# Designing a minibinder against an AAA+ ATPase domain-containing protein

Target, an AAA+ ATPase domain-containing protein: MRPAALLITGPPGSGKTTAVLRIIESLRDARPAGFYTAEVRERGVRTGFDLVSLSGRRQILARTGMKGPRVGKYGVDVAGLEAFLGDPEALPEGAGVIIVDEIGKMECLSPRFRTYLMHILDSGVFVIATIALRGDTFIESIKKRPGIVLRTLTRENRDLLVPELVLESRRLAGAGDLRRIS

Starting minibinder: QPLTKSELERLAREILRKGGDAEARIARRLLRFLRRVPDSEADEGYREFLRSRDGDSEPFEEAYRRYRQ

The two are predicted to dock like this:
Amino acid sequence: MRPAALLITGPPGSGKTTAVLRIIESLRDARPAGFYTAEVRERGVRTGFDLVSLSGRRQILARTGMKGPRVGKYGVDVAGLEAFLGDPEALPEGAGVIIVDEIGKMECLSPRFRTYLMHILDSGVFVIATIALRGDTFIESIKKRPGIVLRTLTRENRDLLVPELVLESRRLAGAGDLRRIS
Amino acid sequence: QPLTKSELERLAREILRKGGDAEARIARRLLRFLRRVPDSEADEGYREFLRSRDGDSEPFEEAYRRYRQ
Repeated sequence: MRPAALLITGPPGSGKTTAVLRIIESLRDARPAGFYTAEVRERGVRTGFDLVSLSGRRQILARTGMKGPRVGKYGVDVAGLEAFLGDPEALPEGAGVIIVDEIGKMECLSPRFRTYLMHILDSGVFVIATIALRGDTFIESIKKRPGIVLRTLTRENRDLLVPELVLESRRLAGAGDLRRIS
Repeated sequence: QPLTKSELERLAREILRKGGDAEARIARRLLRFLRRVPDSEADEGYREFLRSRDGDSEPFEEAYRRYRQ
């Protein structure tokens, strides 16, 4: 039986988003939908993060100095995140595979994100997500759900593990079967 | 033309034996990678292995072309 999700964890700077972007490219034929997180920098200094949907919609996730609940030096735009999750232009229905980068402290400030995550994990559509290396009780509980494959990315293993993750994601998403249908 | 796992392993071992230090290091890592990959995915895996290299993979690809013949 196919697992419900492939989760990629690892410390900051291990290359989790890079791995996700390569997986998205490899799964173009599998009707991928979802989002990834992009750093925002000003004069070389990281000032925040944006959500970028696979359809190209962009939403502020967090900024230094922004009002709202805080994670470290960043204020998080929880309302913007929740509007993004409900926007069919950002997250269309009928995905063959769902991408979530990242299941982390900022995103989990939103009760609607938590509900969304539980919904997609129970939906029967394969999920590929990054997840914080260490998180609160909710984040850690996601790692322990039945049907979860968890892989740990590090700077030391990424040159071997990233290509493995691409191959594994294609196998688990059933991309080979899609080629036979054409 | 897709390469089989056996062909890739043979090529990697040839590069390990005859290549310089940089190529040999890549060849050893390729052999470790291939142990984890099903035979049916070897060619796709090799292409992803090369794509996932930080830095320049061109010298290894040149050695590959030389020793494939």

All structures and binding effects here are computed, and only experiments could confirm them.

## Around the target's Leu160 and Pro163

Round 1 makes the replacements Arg32Lys + Phe49Leu in the binder, where both original residues rest against the target's Leu160. Predicted binding is reduced. The variant cannot be placed reliably on the target; smaller side chains may cover Leu160 less well, but either replacement could be responsible.

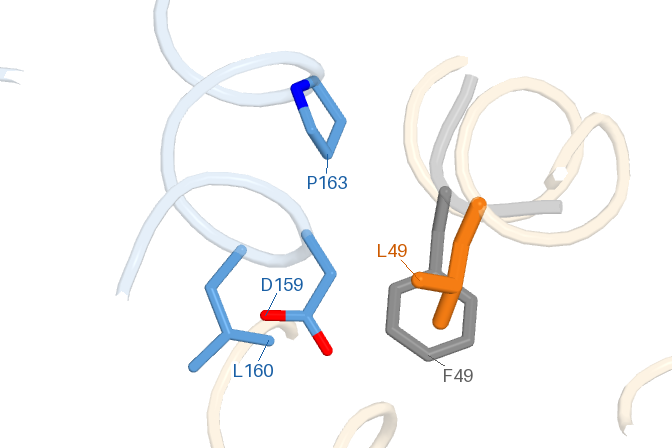
Phe49Leu, overlaid on the earlier pose near Asp159, Leu160 and Pro163, with the old side chain gray, the new one orange and target residues blue. Each close-up shows one of several predicted models, with close polar atoms joined by dashes; a bond that most other predictions lack is treated as absent in the text.

Round 2 tries Phe33Leu + Gly45His + Arg51His. Phe33 lies against the target's Pro163 and Glu164, Gly45 grazes its Leu167, and Arg51 hydrogen-bonds to the backbone of its Arg22. The predicted effect is negative. With no dependable pose, lost aromatic surface and crowding at position 45 are only possible explanations.

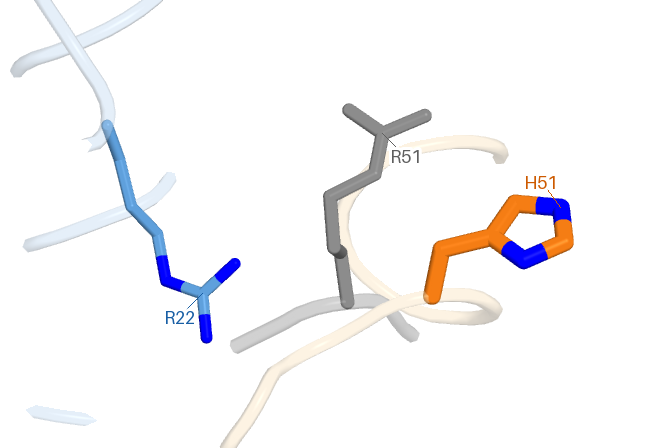
Arg51His, overlaid on the earlier pose beside the target's Arg22.

Round 3 pairs Gly45Arg + Glu48Ile, replacing the glycine near the target's Leu167 and a glutamate lying across its Pro163 and Val166. Predicted binding is reduced, and the pose is uncertain. Position 45 may have little room, although neither bulky replacement there is tested alone.

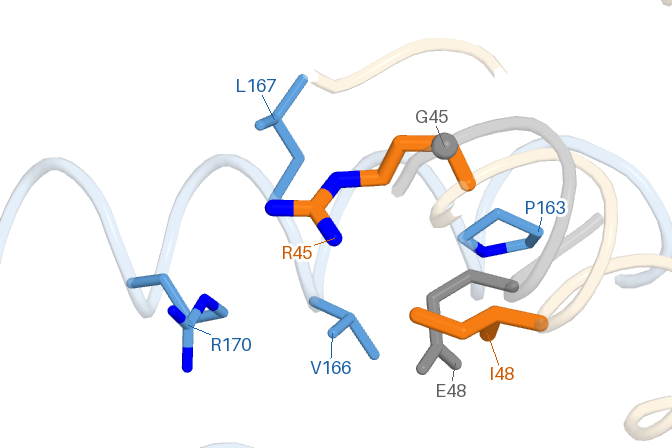
Gly45Arg + Glu48Ile, with the target's Pro163, Val166, Leu167 and Arg170.

Round 4 makes just Arg32Asn, at the arginine touching the target's Leu160. The predicted effect is negative, and no trustworthy complex emerges. Asparagine may be too short to cover the leucine, and it generally suits a helix less well.

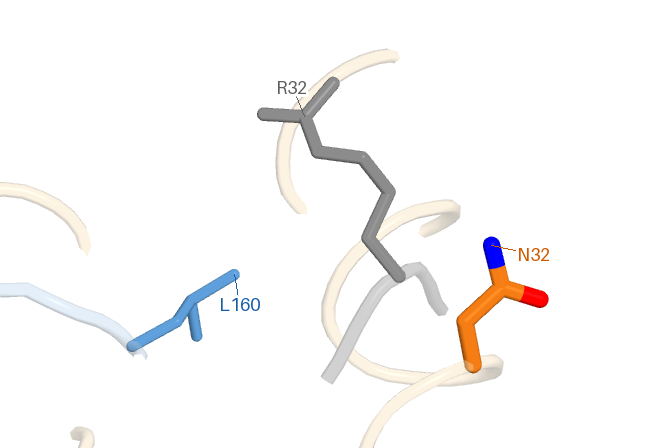
Arg32Asn near the target's Leu160.

In round 5 the replacement is Arg29Gln. This arginine in the binder's second helix forms a salt bridge with the target's Asp159 and leans on its Leu160. Predicted binding is improved, and the variant becomes the working design. Gln29 only brushes those residues, while the binder's Arg53 trades its salt bridge with Asp159 for a hydrogen bond to that residue's backbone. These contacts do not readily explain the gain.

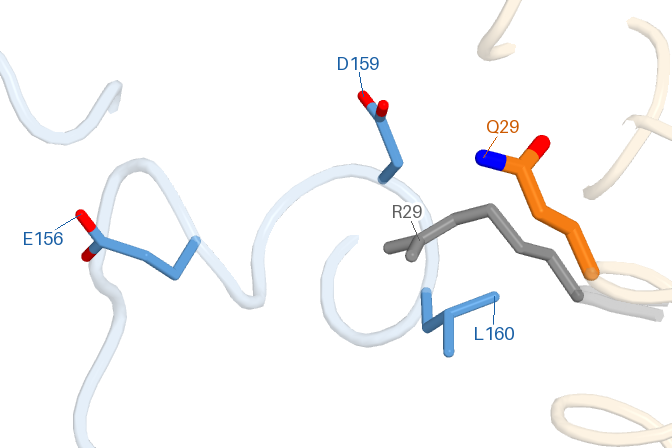
Arg29Gln, with the target's Glu156, Asp159 and Leu160.

## Along the target's helix, from Asp159 to Arg171

Round 6 brings Val37Ile + Ala63Leu. Val37, in a binder loop, meets the target's Leu167; Ala63 has no lasting target contact. The predicted effect is positive, so both are kept. Ile37 still meets Leu167, which the binder's Glu41 now touches too, and Leu63 stays off the interface. Isoleucine's extra carbon may fill the site better, though Leu63 could help through the fold.

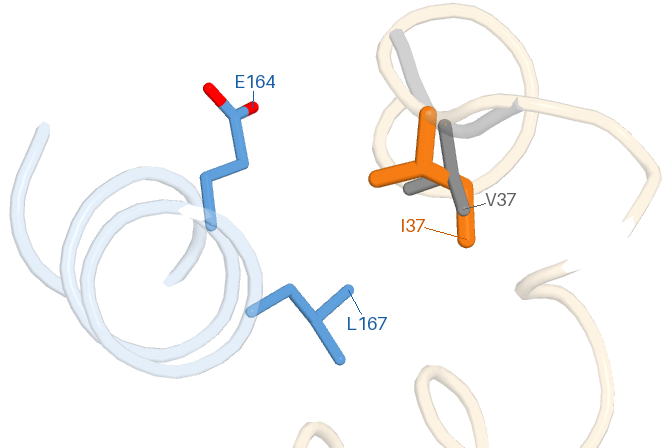
Val37Ile beside the target's Glu164 and Leu167.

Round 7 combines Arg36Glu + Glu41Arg + Ser52Asp. Arg36 and Glu41 form salt bridges with the target's Glu164 and Arg171 respectively, and Ser52 touches its Pro163. Predicted binding is greatly reduced, with no credible placement of the binder. Both reversals would turn attraction into repulsion, and Asp52 would bring another negative charge near the target's Asp159.

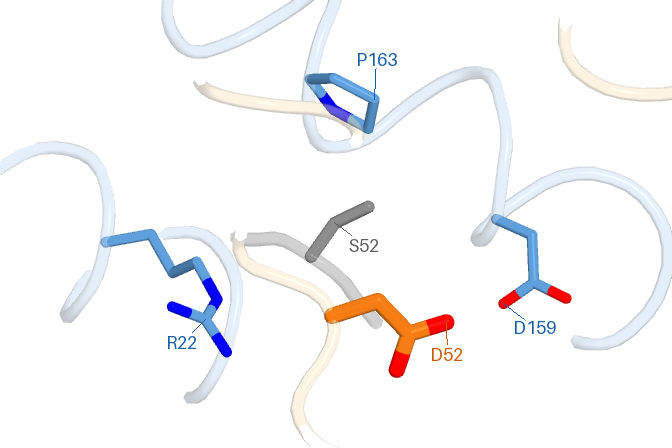
Ser52Asp, overlaid on the earlier pose near the target's Arg22, Asp159 and Pro163.

Round 8 tests Glu44Leu + Arg53Gln + Arg66Gln. Glu44 touches the target's Leu167 and forms a salt bridge with its Arg170, Arg53 by now only skims its Asp159, and Arg66 makes no stable contact. Predicted binding is improved, and all three enter the working design. Leu44 nestles against Leu167 and Arg170, the binder's Glu41 settles against Arg171, and the glutamines change little. Nonpolar contact may be worth more here than the salt bridge, though Leu44 is not tested alone.

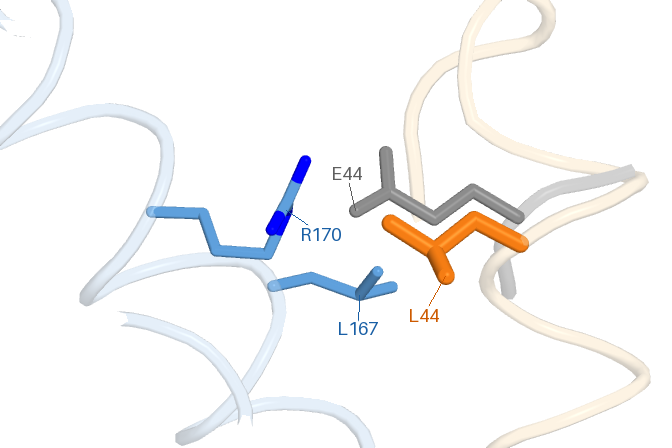
Glu44Leu with the target's Leu167 and Arg170.

Round 9 makes Pro38Arg, at a loop proline that hardly reaches the target's Arg171. The predicted effect is positive, and the replacement stays. Arg38 lies against Arg171 despite their like charges, and the binder's Phe33 gains contact with Leu167. Arginines can stack, so the added surface plausibly outweighs the repulsion.

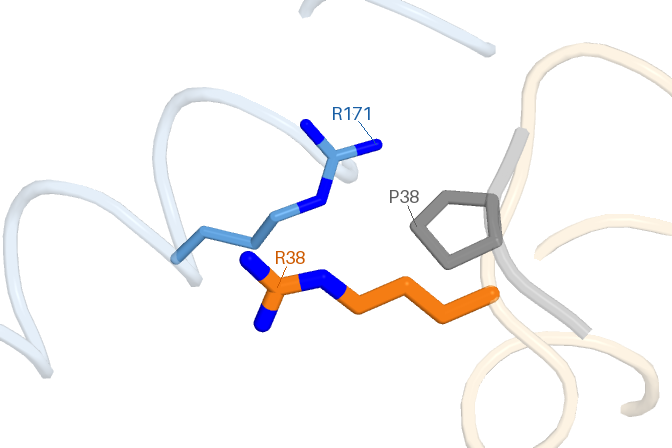
Pro38Arg beside the target's Arg171.

## The surface around the target's Asp159

Round 10 introduces Gln29Arg + Arg32Glu + Ser40Glu + Ser52Val. Gln29 and Arg32 now touch the target's Leu160 only lightly, and Ser40 has no regular partner. Ser52 hydrogen-bonds to the target's Arg22 and meets its Asp159 and Pro163. Predicted binding is improved, and all four are carried forward.

Arg29 regains its salt bridge with Asp159, and both it and Glu32 rest on Leu160, while Glu40 remains off the interface. Val52 gives up the hydrogen bond but reaches Val162 as well as Asp159 and Pro163. The binder's Phe33 loses Leu167, and its Arg51 loses a salt bridge with the target's Glu25. Better nonpolar coverage may explain the gain, but the credit cannot be divided. Since removing Arg29 was favorable earlier, its value may depend on its neighbors.

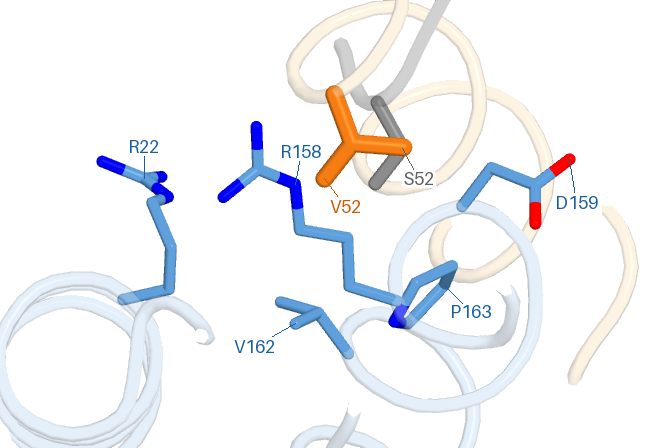
Ser52Val among the target's Arg22, Arg158, Asp159, Val162 and Pro163.

Round 11 tries Arg29Asp + Leu44Gln + Val52Ile. On the target, Arg29 engages Asp159 and Leu160, Leu44 covers Leu167 and Arg170, and Val52 meets Asp159, Val162 and Pro163. The predicted effect is strongly negative. Asp29 loses the salt bridge and scarcely reaches Leu160, Gln44 loses Arg170, and Ile52 keeps valine's partners. The lost contacts and possible repulsion from Asp159 are the likelier causes.

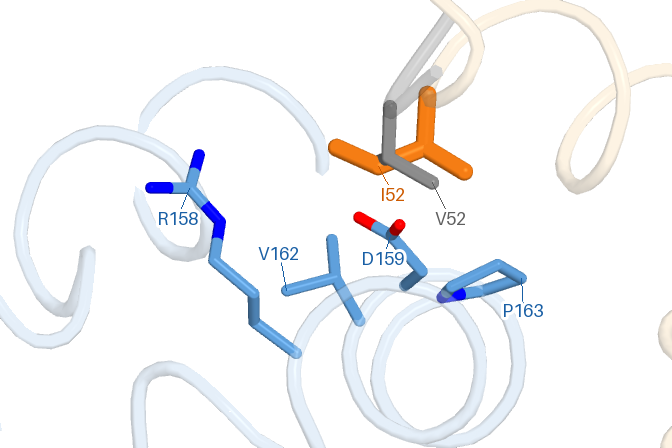
Val52Ile with the target's Arg158, Asp159, Val162 and Pro163.

## The binder's loops

Round 12 makes Ile37Leu, at the residue resting on the target's Leu167. Predicted binding is reduced. Leu37 keeps that contact and the binder's Arg51 recovers its salt bridge with Glu25, so the contacts give no clear reason. This loop may prefer the branching near the backbone that isoleucine and valine share.

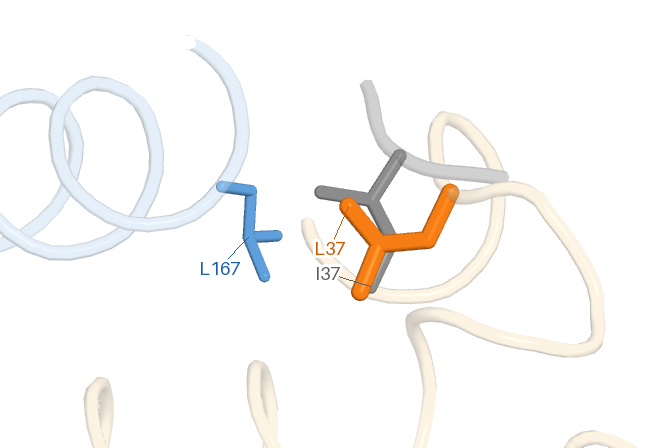
Ile37Leu beside the target's Leu167.

Round 13 tests Asp54Pro, at a loop position with no persistent target contact. Predicted binding is essentially unchanged, and the working design keeps Asp54. Proline also stays clear of the target, which probably explains the indifference, although the binder's Phe49 picks up contact with Pro163.

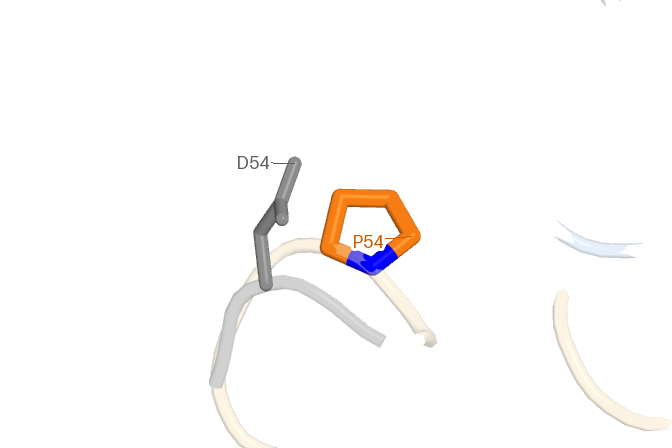
Asp54Pro, with no target residue close enough to be drawn.

## Across the interface, from the target's Arg22 to Arg171

Round 14 combines Glu41Tyr + Glu48Gly + Phe49Met + Arg51Asp, all in the binder's third helix. Glu41 and Glu48 form salt bridges with the target's Arg171 and Arg22 respectively, Phe49 covers its Leu160, and Arg51 lies alongside its Arg22. Predicted binding is sharply reduced, and the pose becomes unreliable. Removing both salt bridges could account for this, as could losing the aromatic ring or loosening the helix with glycine.

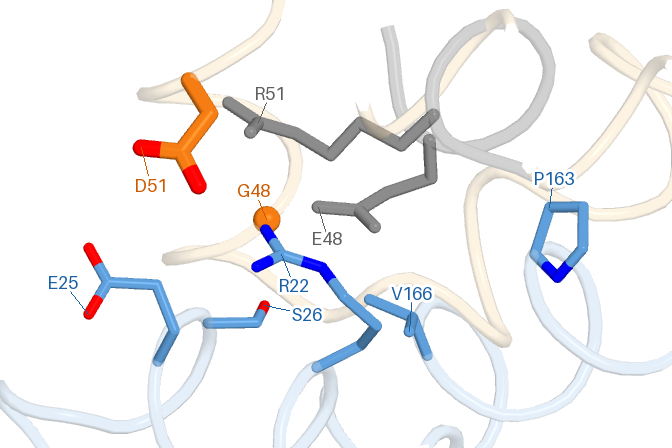
Glu48Gly + Arg51Asp, overlaid on the earlier pose with the target's Arg22, Glu25, Ser26, Pro163 and Val166.

Round 15 makes only Phe33Arg, replacing a ring that spans the target's Leu160, Pro163 and Glu164. The predicted effect is strongly negative, leaving no convincing bound arrangement. Although arginine might pair with Glu164, this largely nonpolar site probably needs the ring's broad, uncharged surface.

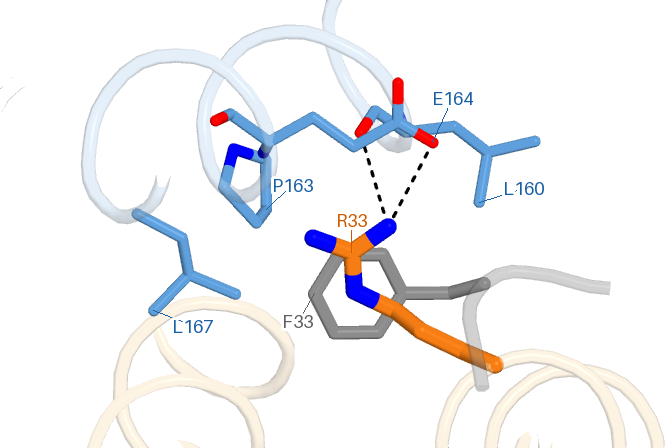
Phe33Arg with the target's Leu160, Pro163, Glu164 and Leu167.

Round 16 tries Glu41Asp + Glu48Asp. Besides their salt bridges to the target's Arg171 and Arg22, Glu41 lies against Leu167, and Glu48 against Pro163 and Val166. Predicted binding is greatly reduced, and the binder's placement is in doubt. Charge is preserved, so shorter reach or aspartate's weaker helix preference is the likely cause, at one position or both.

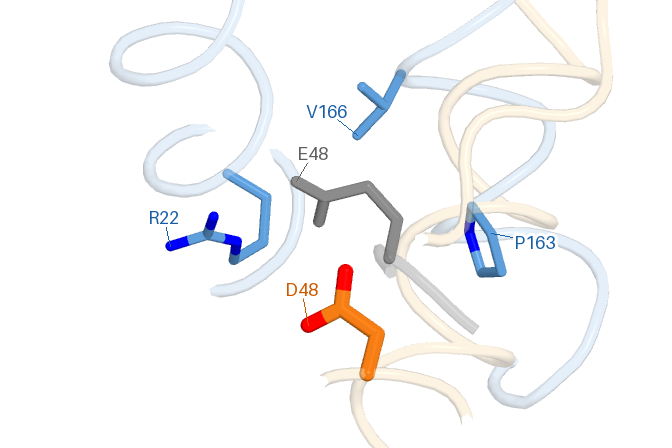
Glu48Asp, overlaid on the earlier pose near the target's Arg22, Pro163 and Val166.

## What the target asks of a binder

The best design overall is the working design from round 10, with a confidently modelled interface and predicted binding much improved over the start.

Final sequence: QPLTKSELERLAREILRKGGDAEARIARRLLEFLRRIRDEEADLGYREFLRVQDGDSEPFEELYRQYRQ

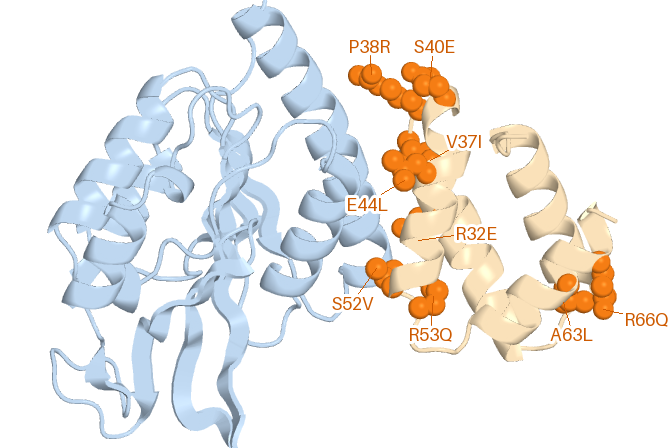
The final complex, with the target pale blue, the binder pale orange and side chains that differ from the start as orange spheres.

The predictions favor nonpolar cover for the target's Leu160, Val162, Pro163 and Leu167. The binder supplies it with aromatic rings at 33 and 49, isoleucine at 37, leucine at 44 and valine at 52. Single replacements support Phe33 and Ile37; the others are inferred from combinations.

Around this strip, the predictions favor long charged side chains: the binder's Glu41 and Glu48 reach the target's Arg171 and Arg22, its Arg36 pairs with Glu164, and its Arg38 lies along Arg171. Arg29 pairs with the target's Asp159, though glutamine also serves in an earlier setting, and position 32 need not be positive.

They disfavor arginine at 33, asparagine at 32 and leucine at 37. Combined replacements also argue against shortening the glutamates at 41 and 48, reversing salt-bridge charges, adding bulk at 45, and placing aspartate near the target's Asp159.